User: The target is the small CPxCG-related zinc finger protein, or possibly one domain of it: MDESEYEHLTTSLTPHESTGGVTTYRNTVSISCPACGDPFDDLVICEDDYNSLELTMLLDLCITTHDDEVLLFTHKH

The starting antibody Fv, numbered sequentially along each chain: VH: EVQLVESGGGVVQPGRSLRLSCAASGFTIGDADMHWVRQAPGKGPEWVAVIYSDDDIIHSADSVKGRFTISRDNSFNTLYLQMNSLGPEDTAVYYCAREILDEVGGRYYRLLLFWGQGTLVTVSS VL: QSVLTQPPSVSGAPGQRVTISCTGSSSNKVGRHPIHWYQQLPGRAPKLLIFDKNYRLSGVPDRFSGSKSGTSASLAITGLQTEDEAYYYCQSFDQSKLSNVFGGGTKVTVL

A model of the two together, with the target as the first chain:
Amino acid sequence: MDESEYEHLTTSLTPHESTGGVTTYRNTVSISCPACGDPFDDLVICEDDYNSLELTMLLDLCITTHDDEVLLFTHKH
Amino acid sequence: EVQLVESGGGVVQPGRSLRLSCAASGFTIGDADMHWVRQAPGKGPEWVAVIYSDDDIIHSADSVKGRFTISRDNSFNTLYLQMNSLGPEDTAVYYCAREILDEVGGRYYRLLLFWGQGTLVTVSS
Amino acid sequence: QSVLTQPPSVSGAPGQRVTISCTGSSSNKVGRHPIHWYQQLPGRAPKLLIFDKNYRLSGVPDRFSGSKSGTSASLAITGLQTEDEAYYYCQSFDQSKLSNVFGGGTKVTVL
Repeated sequence: MDESEYEHLTTSLTPHESTGGVTTYRNTVSISCPACGDPFDDLVICEDDYNSLELTMLLDLCITTHDDEVLLFTHKH
Repeated sequence: EVQLVESGGGVVQPGRSLRLSCAASGFTIGDADMHWVRQAPGKGPEWVAVIYSDDDIIHSADSVKGRFTISRDNSFNTLYLQMNSLGPEDTAVYYCAREILDEVGGRYYRLLLFWGQGTLVTVSS
Repeated sequence: QSVLTQPPSVSGAPGQRVTISCTGSSSNKVGRHPIHWYQQLPGRAPKLLIFDKNYRLSGVPDRFSGSKSGTSASLAITGLQTEDEAYYYCQSFDQSKLSNVFGGGTKVTVL
């Protein structure tokens, strides 16, 4: 993901949670997922070499990277 | 016309509590992302807290976390800041501010565009 | 301590150009988000002037301009006028804390 796309996402989406090197933004503006084209629910940014996510529901994930960060786009069933 | 009017400031002793109000007009406060920002005498602004319209998501600065609570009452179109365990470091002018989401060139920006006049809180023995 | 660094003051004579720098830390990712500029007149709330690189708000004179490179930004005032004497703040977003952050401010003095 290039810098322009990253800035677009992180300035457009609603900040939700940041803990343990994992930051979550909520898609309150109905941006389409850059990977699959479907609307996504949350953007999850993982900044560490190793990241641990606890999922409380079943999600489909689209994945990309930017500047050594892993970016997840979540899709609720 | 968007207007924000803060009230409830005053002189309080250390350890006491105070609640600030921000009366909004010209928009529905429940549909807005609202912030508190404070400014100590002779210093730059310090962001305090936000309440987002989506699911009432709340964030606050580390300096006030656990002591200050942002909230709103949509029936009175009013934003609140409950301040507990006040200390001298909390002495400041407190502003409420409305964030807008502005679209320019296919990109969105979150801007603190509308500010109230501020209310002074002095914590002194 | 502020994570956005500004010089404490700058000065210029009427008609001159002054610039104000604002530098974030790349290690904390502060300033990777857009940097915005505010003017604060004495006894008043901060007023947004310019957002991101150089988007001026309605009513802001074009002698105010901004630029950004990486985690650093600059506000320039050309044709300096006495009414420009004020405090100027940069502001960005700290993603690690989901917090807005302001610079410590720069006083512009018109000589």

Advisor: All structures and binding changes here come from computational prediction, not measurement.

User: What does VH D55H with VL Q95Y/L98T do?

Advisor: It is predicted to weaken binding greatly. In the starting design, our baseline, VH Asp55 in CDR-H2 forms a salt bridge with target Arg26. In CDR-L3, VL Gln95 hydrogen-bonds to target Tyr6 and Tyr25, while VL Leu98 rests against target Pro15, Glu17 and Ser18. The mutant has no reliable pose, so its contacts are unknown.

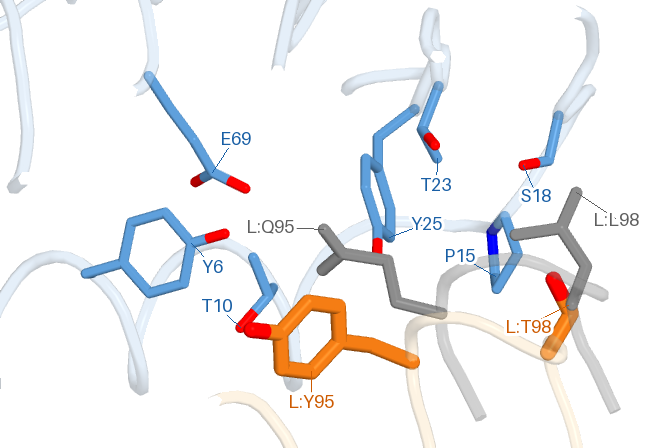
VL Q95Y/L98T near target Tyr6, Pro15 and Tyr25, with old side chains gray, new ones orange and target residues blue. Each close-up shows one of several predicted models, with close polar atoms joined by dashes; a bond that most other predictions lack is treated as absent in the text.

User: And VH D54K/Y108D with VL F93L?

Advisor: The calculation strongly disfavors it. The original VH Asp54 lies against target Thr28, VH Tyr108 in CDR-H3 against target Ser12, and VL Phe93 against target Pro15. Losing two aromatic rings may cost packing, but the mutant's placement is too uncertain to tell.

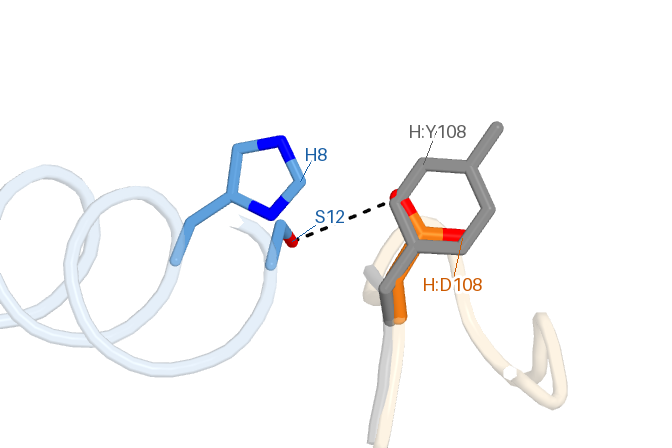
VH Y108D beside target His8 and Ser12.

User: What about VL P34T/F93V/Q95V?

Advisor: This mutant underperforms in silico. VL Pro34 in CDR-L1 sits against target Thr11, which threonine only grazes. VL Val93 no longer reaches target Pro15, and VL Val95 touches target Thr10 and Tyr25 but cannot make glutamine's hydrogen bonds. Each loss plausibly contributes.

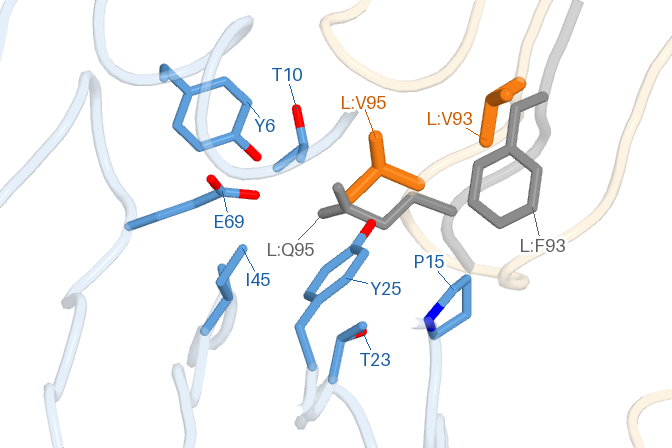
VL F93V/Q95V near target Tyr6, Pro15 and Tyr25.

User: How does VH R107D with VL H33Q/L98H fare?

Advisor: It is predicted to diminish binding. VH Asp107 in CDR-H3 trades arginine's salt bridge with target Glu7 for a hydrogen bond to target His8. VL Gln33 hydrogen-bonds to target Thr10, and VL His98 to the backbone of target Glu17 and Thr24, but VL Gln95 loses its bond to target Tyr25. Added negative charge may suit this acidic target poorly.

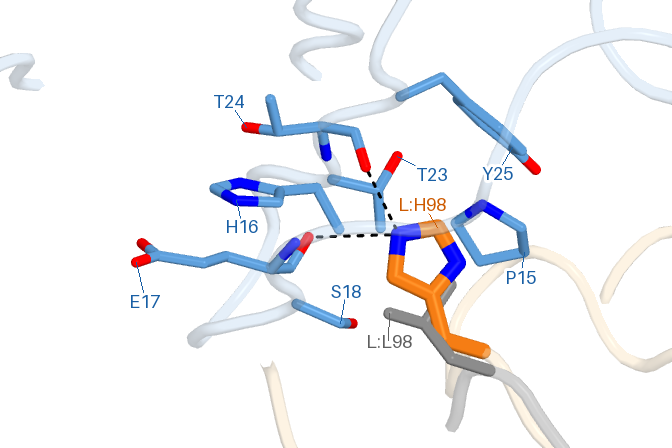
VL L98H among target Pro15, Glu17, Thr24 and Tyr25.

User: And VH D55E with VL K29R/Q95R?

Advisor: These changes are predicted to be tolerated, with no clear gain, so the baseline stays. VH Glu55 keeps the bridge to target Arg26. VL Arg95 adds bridges to target Glu47 and Glu69 but drops the hydrogen bond to target Tyr25. In CDR-L1, VL Arg29 pairs only with target Glu47, where lysine reached both glutamates. Gains and losses may cancel.

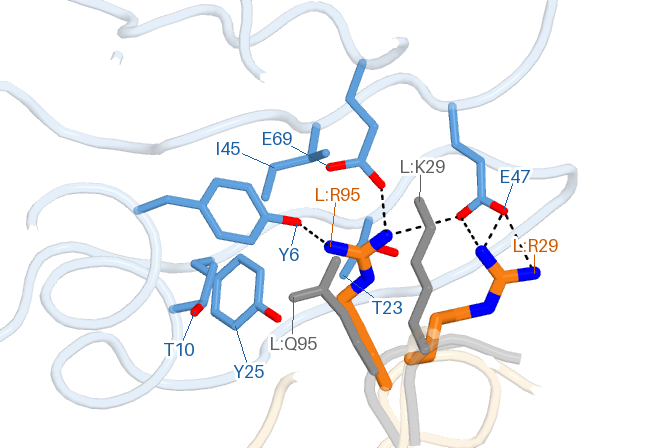
VL K29R/Q95R near target Tyr25, Glu47 and Glu69.

User: What happens with VH D55N/R107I and VL H33R?

Advisor: Binding is predicted to strengthen greatly, and this becomes the baseline. VH Ile107 gives up the bridge to target Glu7 and nestles against target His8 and Thr11. VL Arg33 in CDR-L1 keeps histidine's contact with target Thr10 and adds hydrogen bonds to that residue's backbone and to target Tyr25. VH Asn55 lets go of target Arg26. Nonpolar packing and new hydrogen bonds may outweigh the lost salt bridges, though no change is tested alone.

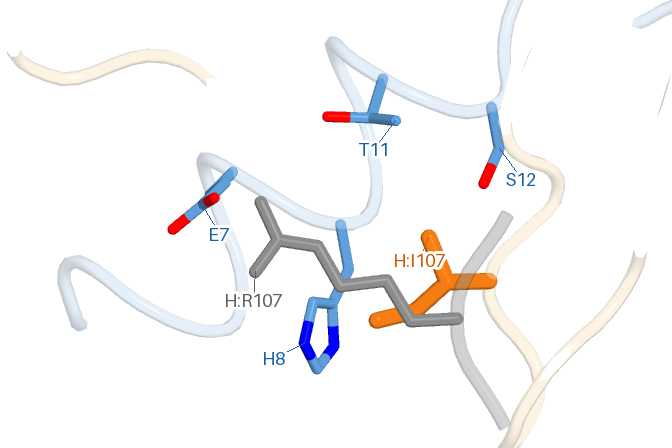
VH R107I beside target Glu7, His8 and Thr11.

User: What about VH G106A/Y108N with VL L98F?

Advisor: It underperforms badly in silico. VH Ala106, like glycine, only brushes target Ser12, and VH Asn108 retains tyrosine's contacts with target Ser12 and Val29. VL Phe98 spreads onto target His16, Thr23 and Tyr25, while VL Arg33 loses its bond to that tyrosine and VL Arg32 its bridge to target Asp67. The contacts alone hardly explain so large a drop.

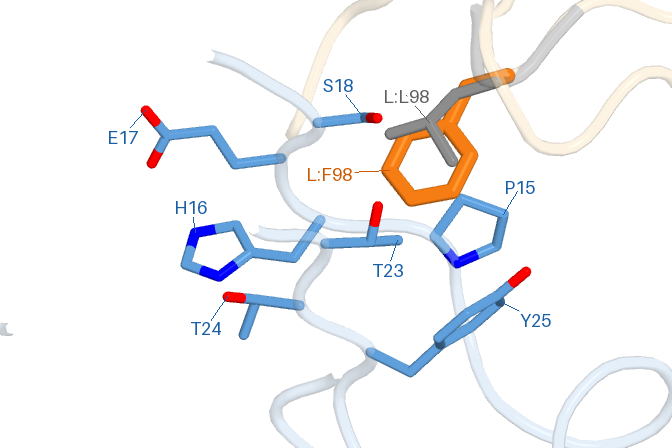
VL L98F near target His16, Thr23 and Tyr25.

User: And VH Y108A/R110N with VL L98Y?

Advisor: The combination is predicted to be very damaging, and no trustworthy pose emerges. It removes the VH Tyr108 ring and shortens VH Arg110 in CDR-H3, which hydrogen-bonds to target Thr14 and the backbone of target Leu13. Either loss, or the bulkier VL Tyr98, could be responsible.

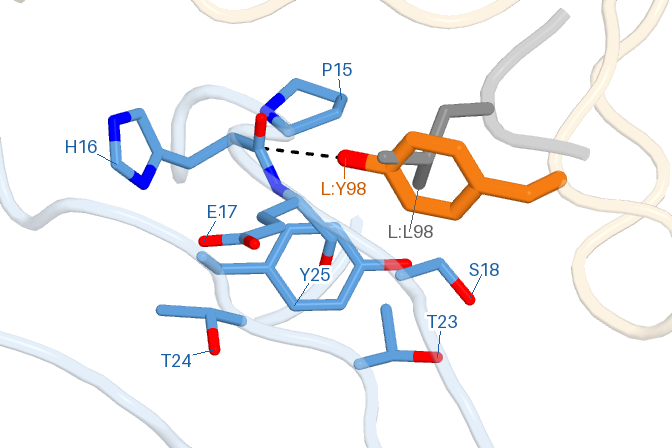
VL L98Y near target Pro15, Glu17 and Tyr25.

User: How about VH R110Y with VL S96P/L98I?

Advisor: The calculation disfavors it. VL Pro96 preserves the backbone bond to target Ser18, and VL Ile98 keeps leucine's contacts. VH Tyr110 binds target Ser12 instead of Leu13 and Thr14, while VH Tyr52 slips off target Pro15. A rigid ring may fit this backbone worse than a flexible, positive side chain.

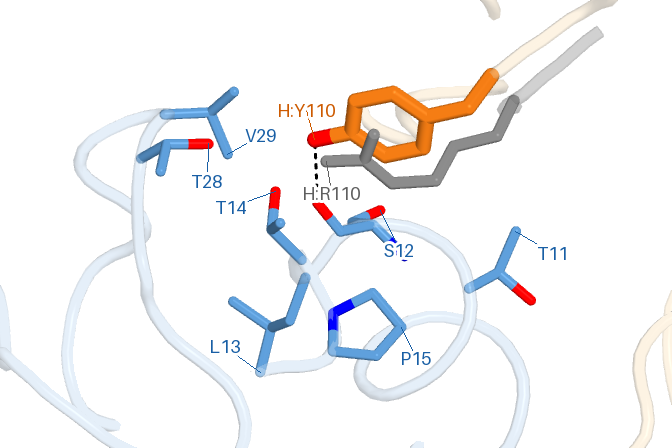
VH R110Y beside target Ser12, Leu13 and Thr14.

User: What does VH I107V/R110K with VL K29R do?

Advisor: It is predicted to boost binding and is carried forward as the baseline. VH Val107 still covers target His8 and Thr11, while VL Arg29 has only a faint contact with target Glu69, lysine's former partner. VH Lys110 leaves target Thr14 and bonds to the backbone of target Thr11, Ser12 and Leu13. Its ammonium group probably suits the carbonyls exposed at this helix end, though the gain belongs to all three changes together.

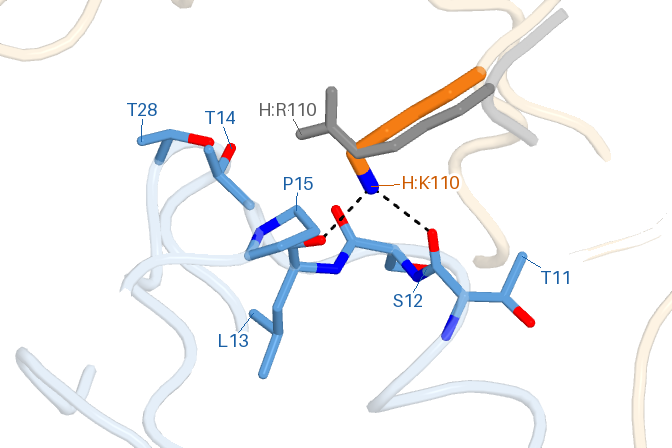
VH R110K beside target Thr11, Ser12 and Leu13.

User: And VH N55E/V107R with VL Q95R?

Advisor: Predicted binding weakens sharply. VH Glu55, VH Arg107 and VL Arg95 form salt bridges with target Arg26, Glu7 and Glu69, respectively. However, target Thr11 loses its packing with VH 107 and VH Tyr109, and VH Tyr108 leaves target Val29 and Ile31. Exposed charge pairs seem a poor substitute for that fit.

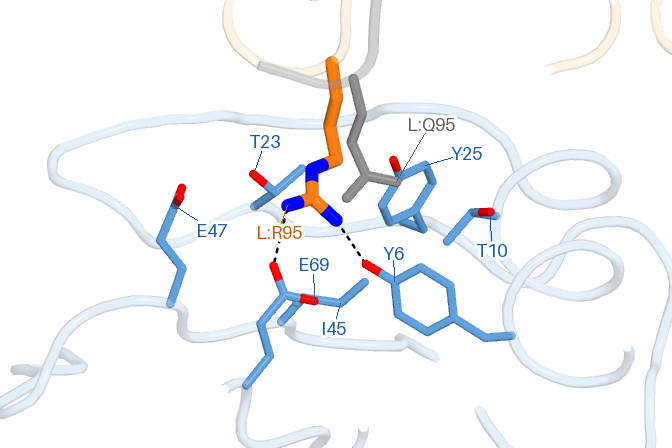
VL Q95R near target Tyr6, Tyr25 and Glu69.

User: What about VH Y52I/Y108Q with VL L98F?

Advisor: This is strongly disfavored by the calculation. VH Ile52 in CDR-H2 keeps target Thr14 but loses Pro15, and VH Gln108 no longer reaches target Ile31. VL Phe98 adds contacts with target His16 and Thr23, apparently too little to offset losing two tyrosines.

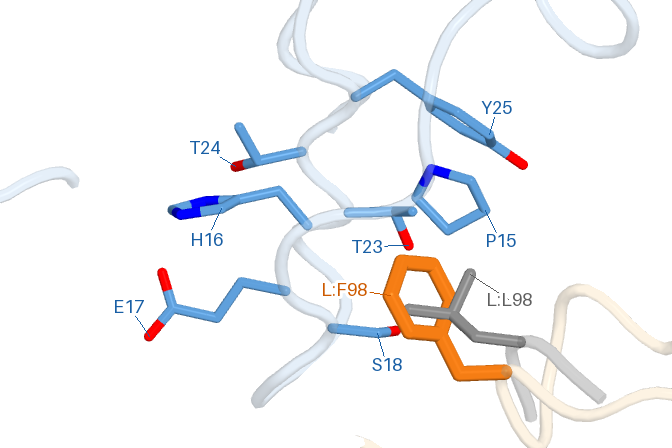
VL L98F near target Pro15, His16 and Thr23.

User: And VH K110T with VL P34Y/L98R?

Advisor: It is predicted to be severely damaging, with no dependable pose. Threonine is probably too short for the backbone bonds of VH Lys110. Tyrosine may crowd target Glu7 and Thr11 where VL Pro34 fits, and VL Arg98 replaces nonpolar packing with a charge.

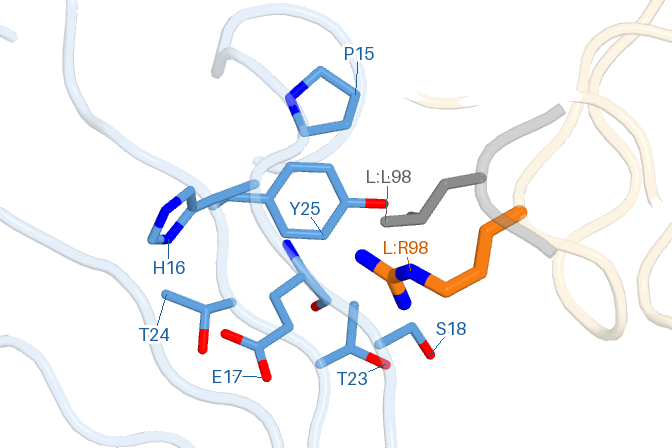
VL L98R overlaid on the baseline pose near target Pro15, Glu17 and Ser18.

User: How does VH G106E/Y108F with VL L98F compare?

Advisor: It performs about equally in silico, so the baseline is unchanged. VH Glu106 only skims target Ser12. VH Phe108 keeps tyrosine's contacts with target Ser12, Val29 and Ile31, suggesting the hydroxyl is dispensable. VL Phe98 again widens its contacts, while VL Ser96 loses its bond to target Ser18. Since L98F is tolerated here, its earlier companions, including the ring losses at VH 108, more likely caused those drops.

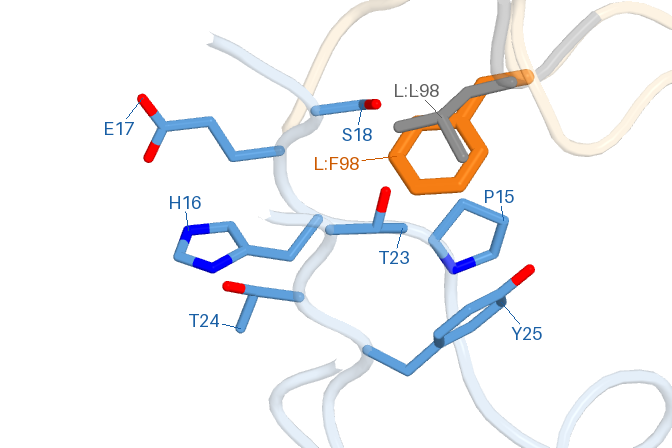
VL L98F among target Pro15, Ser18 and Tyr25.

User: What about VH D54I with VL P34Y/Q95R?

Advisor: Binding is predicted to diminish greatly. VH Ile54 keeps target Thr28 but forfeits the bridge that aspartate now makes to target Arg26. VL Tyr34 keeps target Thr11 but loses Glu7. VL Arg95 again swaps the hydrogen bond to target Tyr25 for salt bridges. That change is tolerated in an earlier mutant, so the other two are likelier causes.

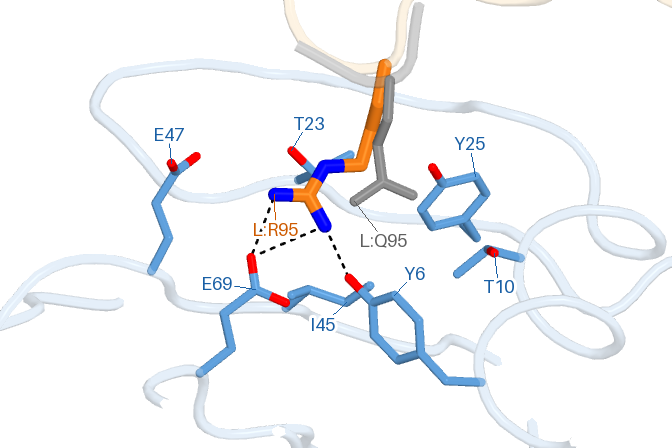
VL Q95R near target Tyr25, Glu47 and Glu69.

User: And VH V107H with VL F93S/Q95I?

Advisor: It underperforms by a wide margin in silico and yields no credible pose. The changes remove the nonpolar VH Val107 from target His8 and Thr11, the VL Phe93 ring from target Pro15, and the amide that bonds to target Tyr6 and Tyr25. Their effects cannot be separated.

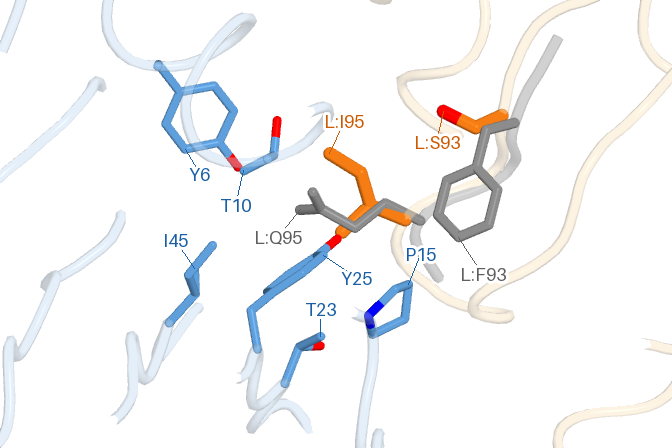
VL F93S/Q95I near target Tyr6, Pro15 and Tyr25.

User: Which design is best overall?

Advisor: The one with VH D55N/R107V/R110K and VL K29R/H33R, predicted to bind far better than the start: VH: EVQLVESGGGVVQPGRSLRLSCAASGFTIGDADMHWVRQAPGKGPEWVAVIYSDNDIIHSADSVKGRFTISRDNSFNTLYLQMNSLGPEDTAVYYCAREILDEVGGVYYKLLLFWGQGTLVTVSS VL: QSVLTQPPSVSGAPGQRVTISCTGSSSNRVGRRPIHWYQQLPGRAPKLLIFDKNYRLSGVPDRFSGSKSGTSASLAITGLQTEDEAYYYCQSFDQSKLSNVFGGGTKVTVL

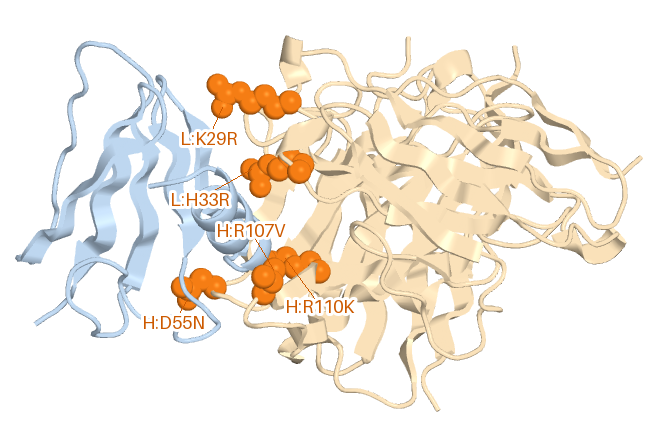
The final complex, with the target pale blue, the binder pale orange and side chains that differ from the start as orange spheres.

User: What does this target want from a binder?

Advisor: The predictions favor a close fit along target residues 7 to 18. In CDR-H3, that means a branched nonpolar residue at VH 107 against target His8 and Thr11, an aromatic ring at VH 108 reaching target Val29 and Ile31, and lysine at VH 110 for the backbone of target Thr11 to Leu13. VH Tyr52, VL Phe93 and a nonpolar residue at VL 98 surround target Pro15, while compact VL Pro34 sits against target Thr11.

The favored polar contacts are VL Arg33 and VL Gln95 with target Tyr25, VH Asp54 with target Arg26, and VL Arg32 with target Glu3 and Asp67. Because changes come in groups, these preferences are inferences. The predictions argue against removing the aromatic rings, shortening VH 110, enlarging VL 34, or giving up packing for extra salt bridges.